# Designing a minibinder against a glutaredoxin domain

A tyrosine, flanked by a cysteine and a histidine, marks the site studied here on a glutaredoxin domain-containing protein from the Terrabacteria group. The binder is a 64-residue miniprotein with three helices. All structures and effects on binding come from computer predictions, not from measurements.

The target sequence, possibly one domain of the protein: MKVFLYALSTCYHCQRTKKWLNEHQVDYDFVDVDLAEGEEKKRLVQEVKGLTGTTQFPVFKVGEQFTVGFNEELFKEMLGIT

The starting binder: SSPEDDAEFEEFVRRLKRTLRRQGVSERDVEHRERLQRRIFRNPNDAAVIREIERFFERVIARQ

This is the structural model for those sequences.
């Protein structure tokens, strides 16, 4: 089960999501899209748009499922924890 | 909100502004983004503000 977070360093709900994931000892990878540069930033923006249809953050992804925004109950459901 | 939540939020706002300035964002745009942040903090589900924050990202941040 692969857990990934598309974030911005300037996004408060992204900060809340990272804190929540750490507190629940979830192994995850993330990228701060606003700190990427040049072609990598362009690629990441298009990846988020392709996945979600928006450039809203955070994007929390577990396997092929995703959700946009901070939603603790949905995070628990996607991760299979209670 | 609690005093601890307010302090954490104000620290986040300071970091937000510092990050934008390092990226060369104008002071006018920094202040605009701060205003949007304070509005979404009070009402996290405000669709109009969410869209404005998204537009800010696309116009100001995504092109850097």
């Amino acid at each position: 089960m692969k857990v990934f977070l598309y974030a911005l360093s300037t996004c408060y709900h992204c900060q809340r999501t990272k804190k929540w994931l750490n507190e629940h000892q979830v192994d995850y990878d993330f990228v701060d899209v606003d700190l990427a540069e040049g072609e990598e930033k362009k690629r990441l923006v298009q990846e988020v748009k392709g996945l979600t249809g928006t450039t809203q953050f955070p994007v929390f992804k577990v396997g092929e499922q995703f959700t946009v925004g901070f939603n603790e109950e949905l995070f628990k459901e996607m991760l299979g924890i209670t | 909100s609690s005093p601890e939540d307010d302090a954490e939020f104000e620290e986040f706002v300071r970091r937000l502004k510092r990050t934008l300035r390092r990226q060369g964002v104008s002071e006018r745009d920094v202040e605009h983004r701060e205003r949007l942040q304070r509005r979404i903090f009070r009402n996290p589900n405000d669709a109009a503000v969410i869209r404005e924050i998204e537009r800010f990202f696309e116009r100001v941040i995504a092109r850097q």

That tyrosine is the target's Tyr12. The binder's first two helices meet it and nearby Thr10, while the third lies against target Leu8, Asp34, Lys41, Val45 and the loop from Thr55 to Phe57. Each trial mutates the best binder so far, called the reference.

## 1. Ile50 to Glu

Binder Ile50, in helix 3, rests against target Gln56. Does changing it to Glu make a better binder? No, it is predicted to be about the same. Glu50 hydrogen-bonds to target His13 instead, perhaps trading one contact for another of similar worth.

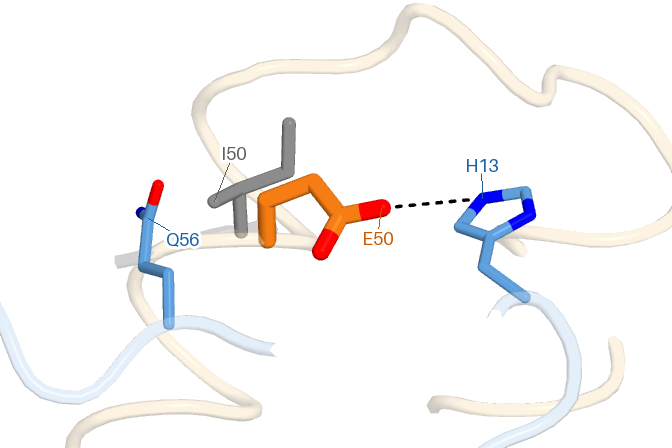
Ile50 to Glu beside target His13 and Gln56, with the old side chain gray, the new one orange and target residues blue. Dashes in these pictures mark polar contacts in a single prediction; the text follows the consensus of the predictions, so the two can differ.

## 2. Gln37 to Lys

Binder Gln37, in helix 2, only grazes target Thr10 and Tyr12. How does a variant with Lys here compare in affinity? It is predicted to fall far short of the reference, and no reliable bound arrangement emerges. Such light contacts do not explain the loss, though a positive charge may be hard to accommodate so close to the interface.

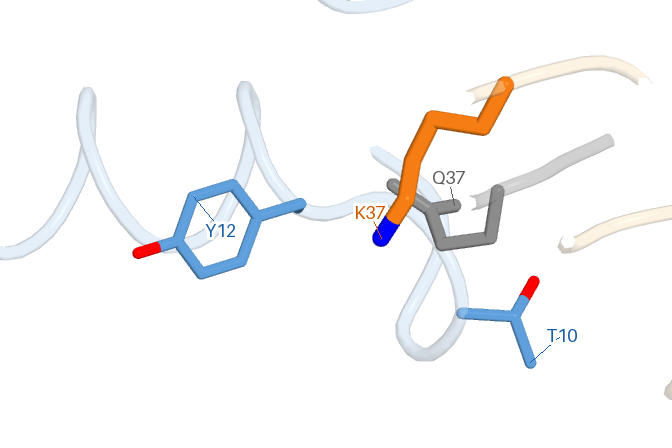
Gln37 to Lys, laid onto the earlier design's pose, with target Thr10 and Tyr12.

## 3. Glu8 to Asp and Phe57 to Leu

Binder Glu8, in helix 1, forms a salt bridge with target Lys19. Binder Phe57, in helix 3, nestles among the target's Leu8, Val45, Thr55 and Phe57. Would Asp and Leu, respectively, be expected to raise or lower binding? Lower it, most likely by a lot.

The binder can no longer be placed with confidence. Both side chains are shorter and may fail to reach their partners, but their effects cannot be separated.

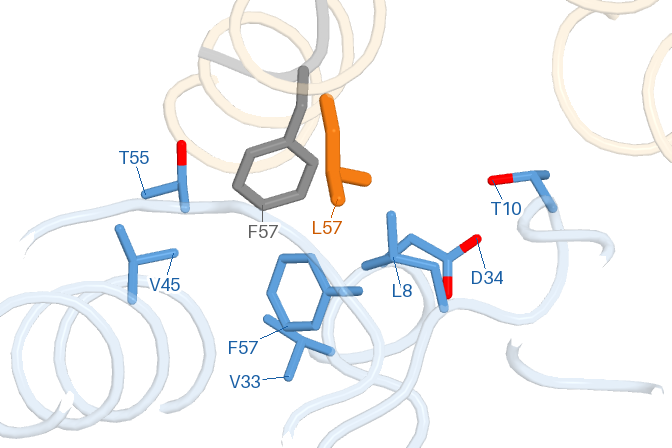
Binder Phe57 to Leu, laid onto the earlier design's pose, with target residues including Leu8, Val45, Thr55 and Phe57.

## 4. Glu8 to Ile and Thr19 to Met

In helix 1, Glu8 pairs with target Lys19 and Thr19 leans on target Thr10. Suppose someone swaps in Ile and Met, respectively. Would that be an upgrade? No, a large predicted downgrade.

Met19 still meets Thr10, but Ile8 has no lasting partner. Although binder Glu58 gains a salt bridge to target Lys49, binder Phe9, Phe12 and Arg15 lose their respective contacts with target Tyr12, Thr10 and Gln15. Either mutation could be unseating helix 1.

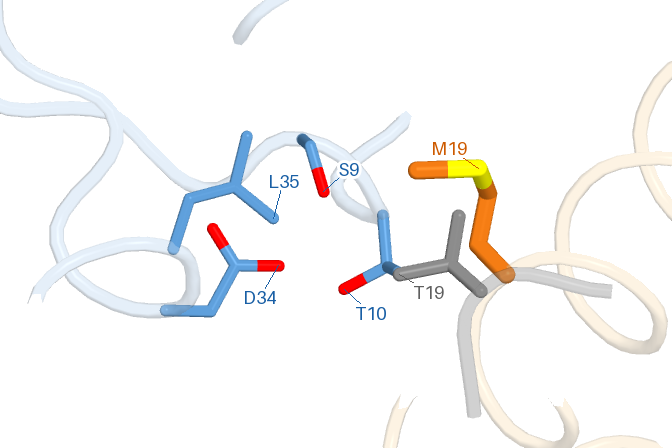
Thr19 to Met with target Ser9, Thr10, Asp34 and Leu35.

## 5. Ile40 to Leu

Binder Ile40, in helix 2, makes no consistent contact with the target. Does Leu make this a better binder? Yes, the prediction says it does, and the variant becomes the reference. Leu40 just brushes target His13, which hardly explains the gain. Leucine generally suits helices better than isoleucine, and that might contribute.

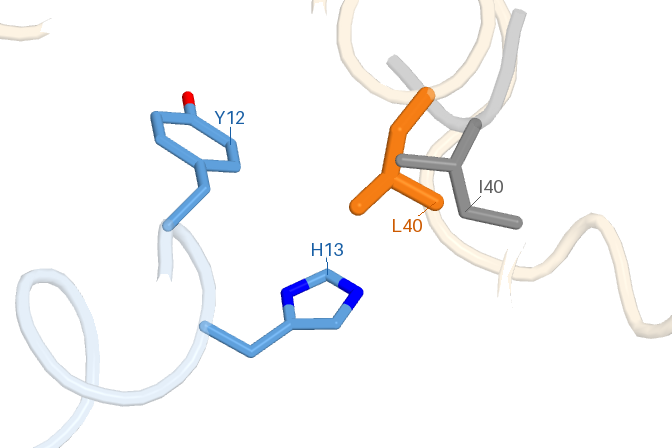
Ile40 to Leu with target Tyr12 and His13.

## 6. Phe41 to His and Ile61 to Leu

Binder Phe41, in helix 2, lies against target Tyr12. Binder Ile61, in helix 3, touches target Asp34 and hydrogen-bonds through its backbone to target Lys41. How does a variant with His41 and Leu61 compare? Its predicted affinity falls far below the reference's.

Leu61 keeps the backbone bond but not the Asp34 packing, His41 lets go of Tyr12, and binder Ile50 loses target Gln56. Reduced nonpolar packing is a plausible cause, at either mutated position or both.

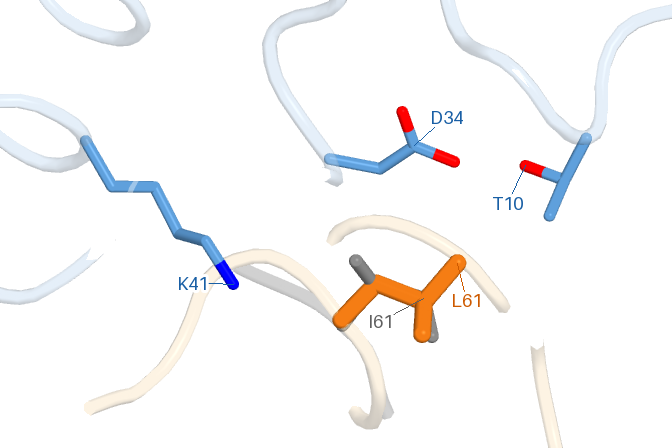
Ile61 to Leu with target Thr10, Asp34 and Lys41.

## 7. Leu16 to Met and Ile50 to Glu

Binder Leu16, in helix 1, sits against target Thr10, and binder Ile50 against target Gln56. Would Met16 with Glu50 be expected to raise or lower binding? Raise it, most likely, and both are carried forward.

Met16 stays on Thr10, binder Leu20 joins it, and Glu50 hydrogen-bonds to target His13. Since Glu50 alone changes little in trial 1, flexible methionine may be improving the fit around Thr10. That trial lacks Leu40, however, so the credit remains uncertain.

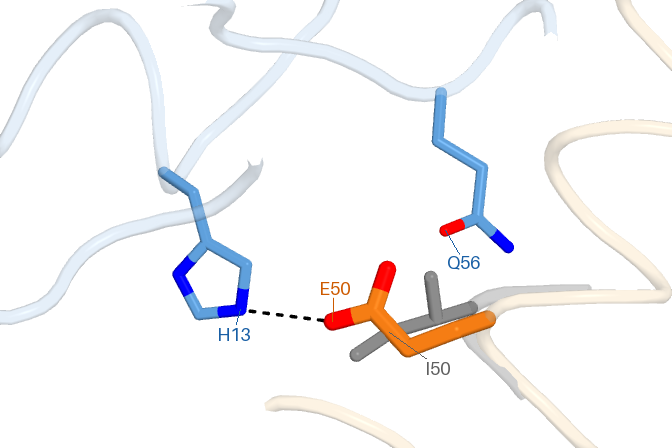
Ile50 to Glu with target His13 and Gln56.

## 8. Glu50 to His

Suppose His replaces binder Glu50, now hydrogen-bonded to target His13. Would that be an upgrade? No, more of a wash in the prediction, so Glu stays. His50 only skims target His13 and Gln56, suggesting that the hydrogen bond adds little.

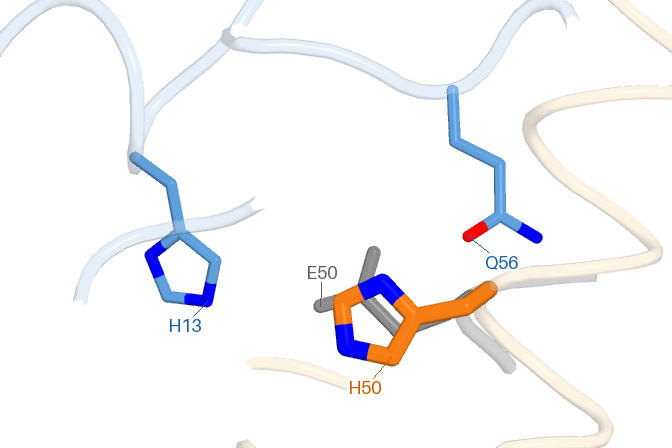
Glu50 to His with target His13 and Gln56.

## 9. Ile61 to Arg

Binder Ile61 contacts target Asp34 and makes a backbone hydrogen bond to target Lys41. Does Arg here make a better binder? No, a worse one, as modelled.

Arg61 lies along target Lys41 and Val45, and binder Gln64 gains a hydrogen bond to that lysine. But the original contacts are gone, and the arginine's positive charge sits near target Lys49, where repulsion may add to the cost.

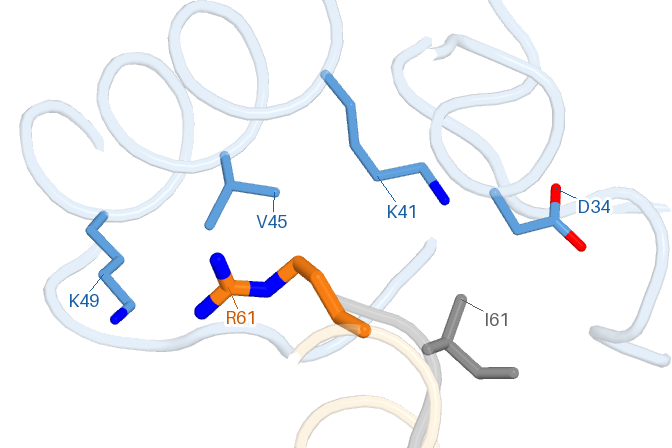
Ile61 to Arg with target Asp34, Lys41, Val45 and Lys49.

## 10. Gln23 to Val and Glu50 to Tyr

Binder Gln23, in helix 1, hydrogen-bonds to the backbone of target Asp34, while binder Glu50 bonds to target His13. How does a variant with Val23 and Tyr50 compare? It falls short of the reference in computed affinity.

Tyr50 both bonds to and presses against His13, whereas Val23 has no stable contact. The lost backbone bond or the tyrosine's bulk could be responsible.

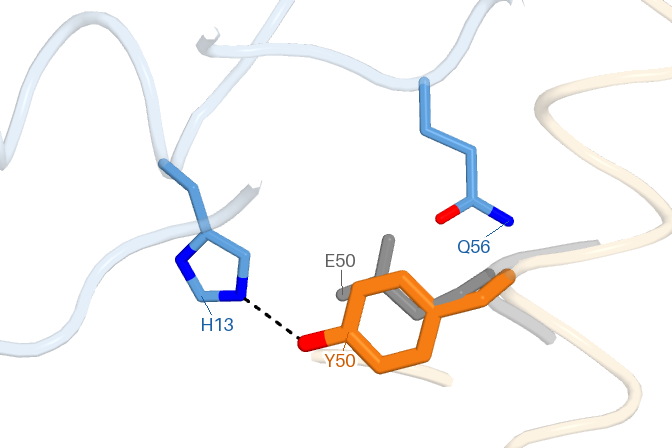
Glu50 to Tyr with target His13 and Gln56.

## 11. Leu40 to Ile and Arg55 to Glu

Binder Leu40 lightly touches target His13, and binder Arg55, in helix 3, has no regular target partner. Would Ile40 with Glu55 be expected to raise or lower binding? Neither; it would likely stay about the same, and the reference stands.

The contacts hardly change. Undoing trial 5 carries no clear cost here, so leucine's advantage may depend on its surroundings, or Glu55 may compensate.

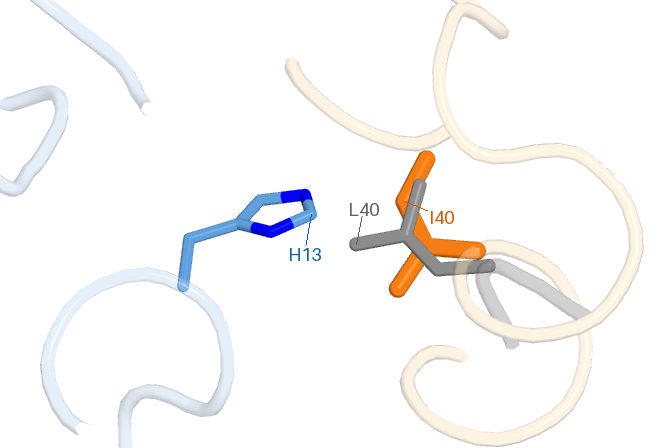
Leu40 to Ile with target His13.

## 12. Gln23 to Leu and Arg33 to Tyr

Binder Gln23 and Arg33, the latter in helix 2, hydrogen-bond to the target backbone at Asp34 and Thr10, respectively. Suppose Leu23 and Tyr33 take their places. Would that be an upgrade? Yes, a predicted upgrade, and both enter the reference.

Leu23 merely grazes Asp34, while Tyr33 keeps the bond to Thr10 and adds packing there. Binder Gln37 now bonds to the backbone of target Tyr12, and binder Leu40 settles onto target Tyr12 and His13. Helix 2 seems better seated, though neither mutation can take sole credit.

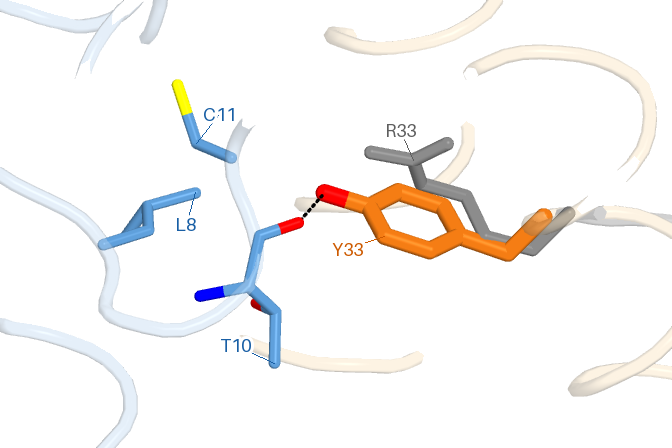
Arg33 to Tyr with target Leu8, Thr10 and Cys11.

## 13. Phe41 to Trp

Binder Phe41 rests on target Tyr12. Does Trp make a better binder? No, it is essentially no different in the prediction, so Phe stays. Trp41 also rests on Tyr12, suggesting that either large aromatic side chain can serve.

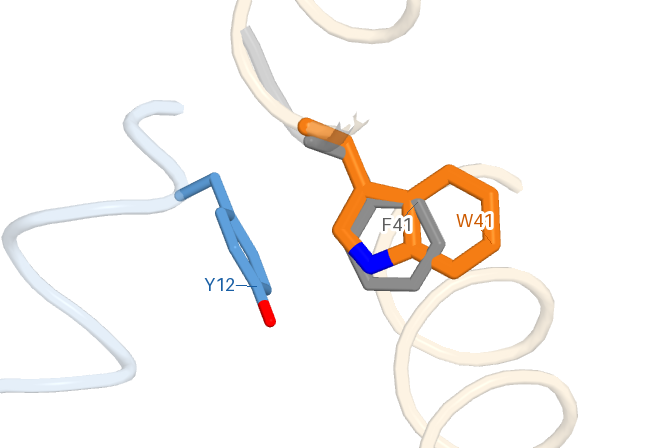
Phe41 to Trp with target Tyr12.

## 14. Leu23 to Phe and Phe57 to Asn

Binder Leu23 skims target Asp34, while binder Phe57 covers the target's Leu8, Val45, Thr55 and Phe57. How does a variant with Phe23 and Asn57 compare? Its predicted affinity trails the reference by a wide margin.

Phe23 gains packing against target Asp34 and Leu35, but Asn57 retains only target Leu8. A small polar residue probably suits this largely nonpolar patch poorly. That agrees with trial 3, although neither trial changes position 57 alone.

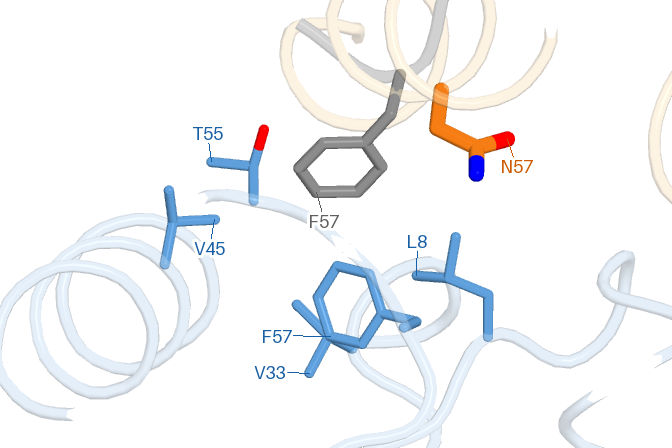
Binder Phe57 to Asn with target Leu8, Val33, Val45, Thr55 and Phe57.

## 15. Asp5 to Glu and Tyr33 to Ser

Binder Asp5, in helix 1, has no persistent target contact, while binder Tyr33 both touches and bonds to target Thr10. Would Glu5 with Ser33 be expected to raise or lower binding? Neither, most likely, and the reference stays.

Neither new residue engages the target, and binder Leu40 slips off target Tyr12. These contacts appear dispensable here.

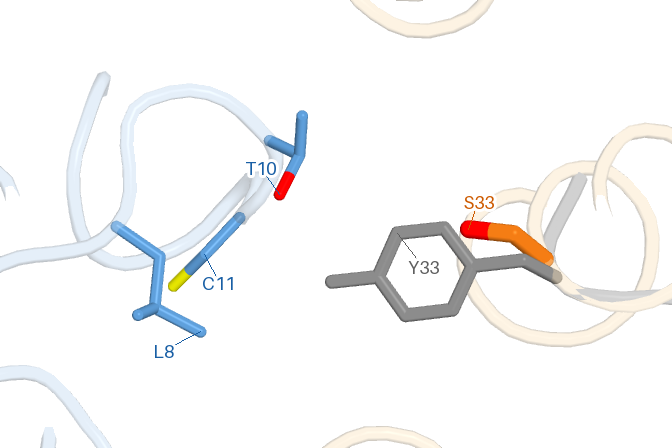
Tyr33 to Ser with target Leu8, Thr10 and Cys11.

## 16. Leu23 to Lys and Leu40 to Asp

Binder Leu23 brushes target Asp34, and binder Leu40 lies across target Tyr12 and His13. Suppose someone swaps in Lys23 and Asp40. Would that be an upgrade? No, a predicted wash, and neither is kept.

Lys23 bonds to the Asp34 backbone but approaches the like charge of target Lys41. Asp40 bonds to His13, while binder Pro44 and Glu50 lose their bonds to it. Gains and losses may cancel.

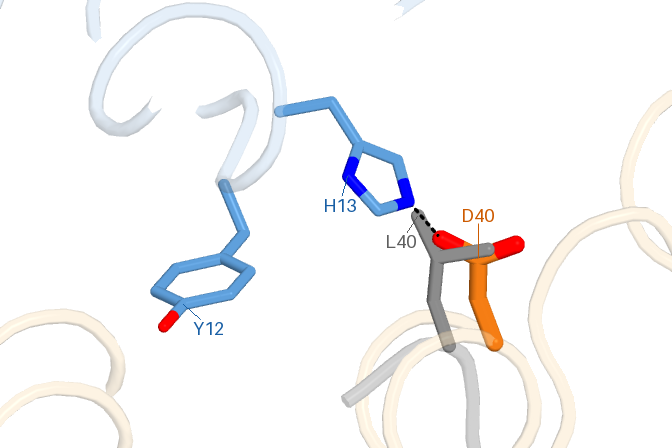
Leu40 to Asp with target Tyr12 and His13.

## 17. Gln37 to Leu and Phe41 to Ile

Binder Gln37 bonds to the backbone of target Tyr12, and binder Phe41 leans on the same residue. Do Leu37 and Ile41 make a better binder? No, a worse one, by prediction.

Ile41 still meets Tyr12, but Leu37, whose side chain cannot hydrogen-bond, only grazes it and target Thr10. Binder Leu40 loses Tyr12 and binder Pro44 loses target His13, although binder Glu8 gains packing on target Lys19. Either mutation may loosen helix 2.

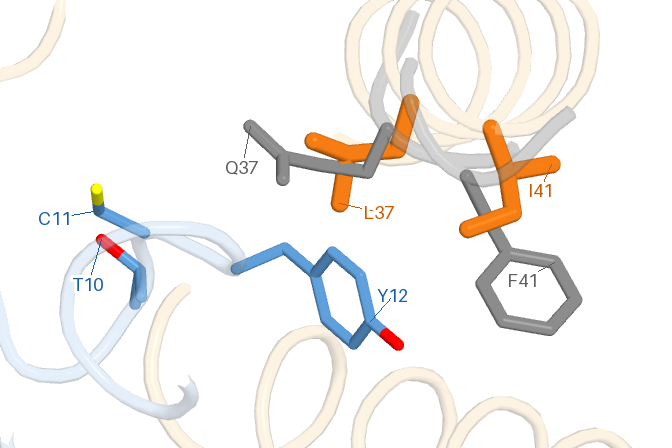
Gln37 to Leu and Phe41 to Ile with target Thr10, Cys11 and Tyr12.

## 18. Tyr33 to Ser

Binder Tyr33 presses against target Thr10 and bonds to its backbone. How does Ser compare when introduced alone? It closely matches the reference in predicted affinity, so Tyr stays. Ser33 makes no lasting target contact, which suggests that the gain in trial 12 does not rest on tyrosine's own contacts. Removing Arg33 or introducing Leu23 may matter more.

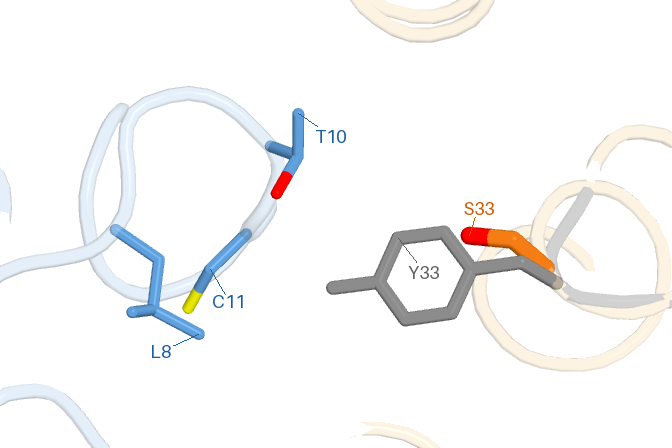
Tyr33 to Ser with target Leu8, Thr10 and Cys11.

## What the predictions favor

The best design comes from trial 12 and is predicted to bind far better than the start, with a confidently modelled interface. It carries Leu16 to Met, Gln23 to Leu, Arg33 to Tyr, Ile40 to Leu and Ile50 to Glu.

Its sequence: SSPEDDAEFEEFVRRMKRTLRRLGVSERDVEHYERLQRRLFRNPNDAAVEREIERFFERVIARQ

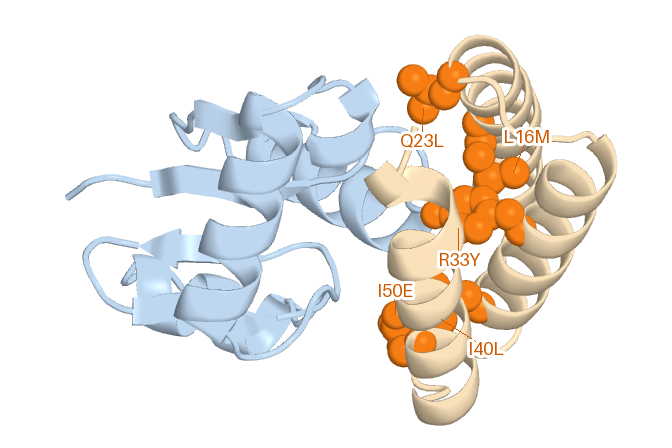
The final complex, with the target pale blue, the binder pale orange and side chains that differ from the start as orange spheres.

The predictions favor nonpolar cover around target Thr10 and Tyr12. Binder Phe12, Met16, Thr19 and Leu20 surround the threonine, while Phe9, Phe12, Leu40 and a large aromatic at 41, Phe or Trp, meet the tyrosine. On helix 3, they favor keeping Phe57 on the patch around target Leu8 and Val45, with Ile61 nearby.

Polar contacts complete the modelled interface. Binder Gln37 bonds to the backbone of target Tyr12, Glu8 pairs with target Lys19, Arg15 bonds to target Gln15, and Glu54 and Glu58 between them engage target Thr55, Gln56 and Lys49. Binder positions 23, 33, 40 and 50 accept more varied chemistry, though Val23 with Tyr50 fares worse.

The clearest things to avoid in the binder are the positively charged Lys37 and Arg61, each of which lowers predicted binding alone. Paired mutations also caution, less conclusively, against shrinking Phe57, replacing Glu8, or putting His or Ile at position 41.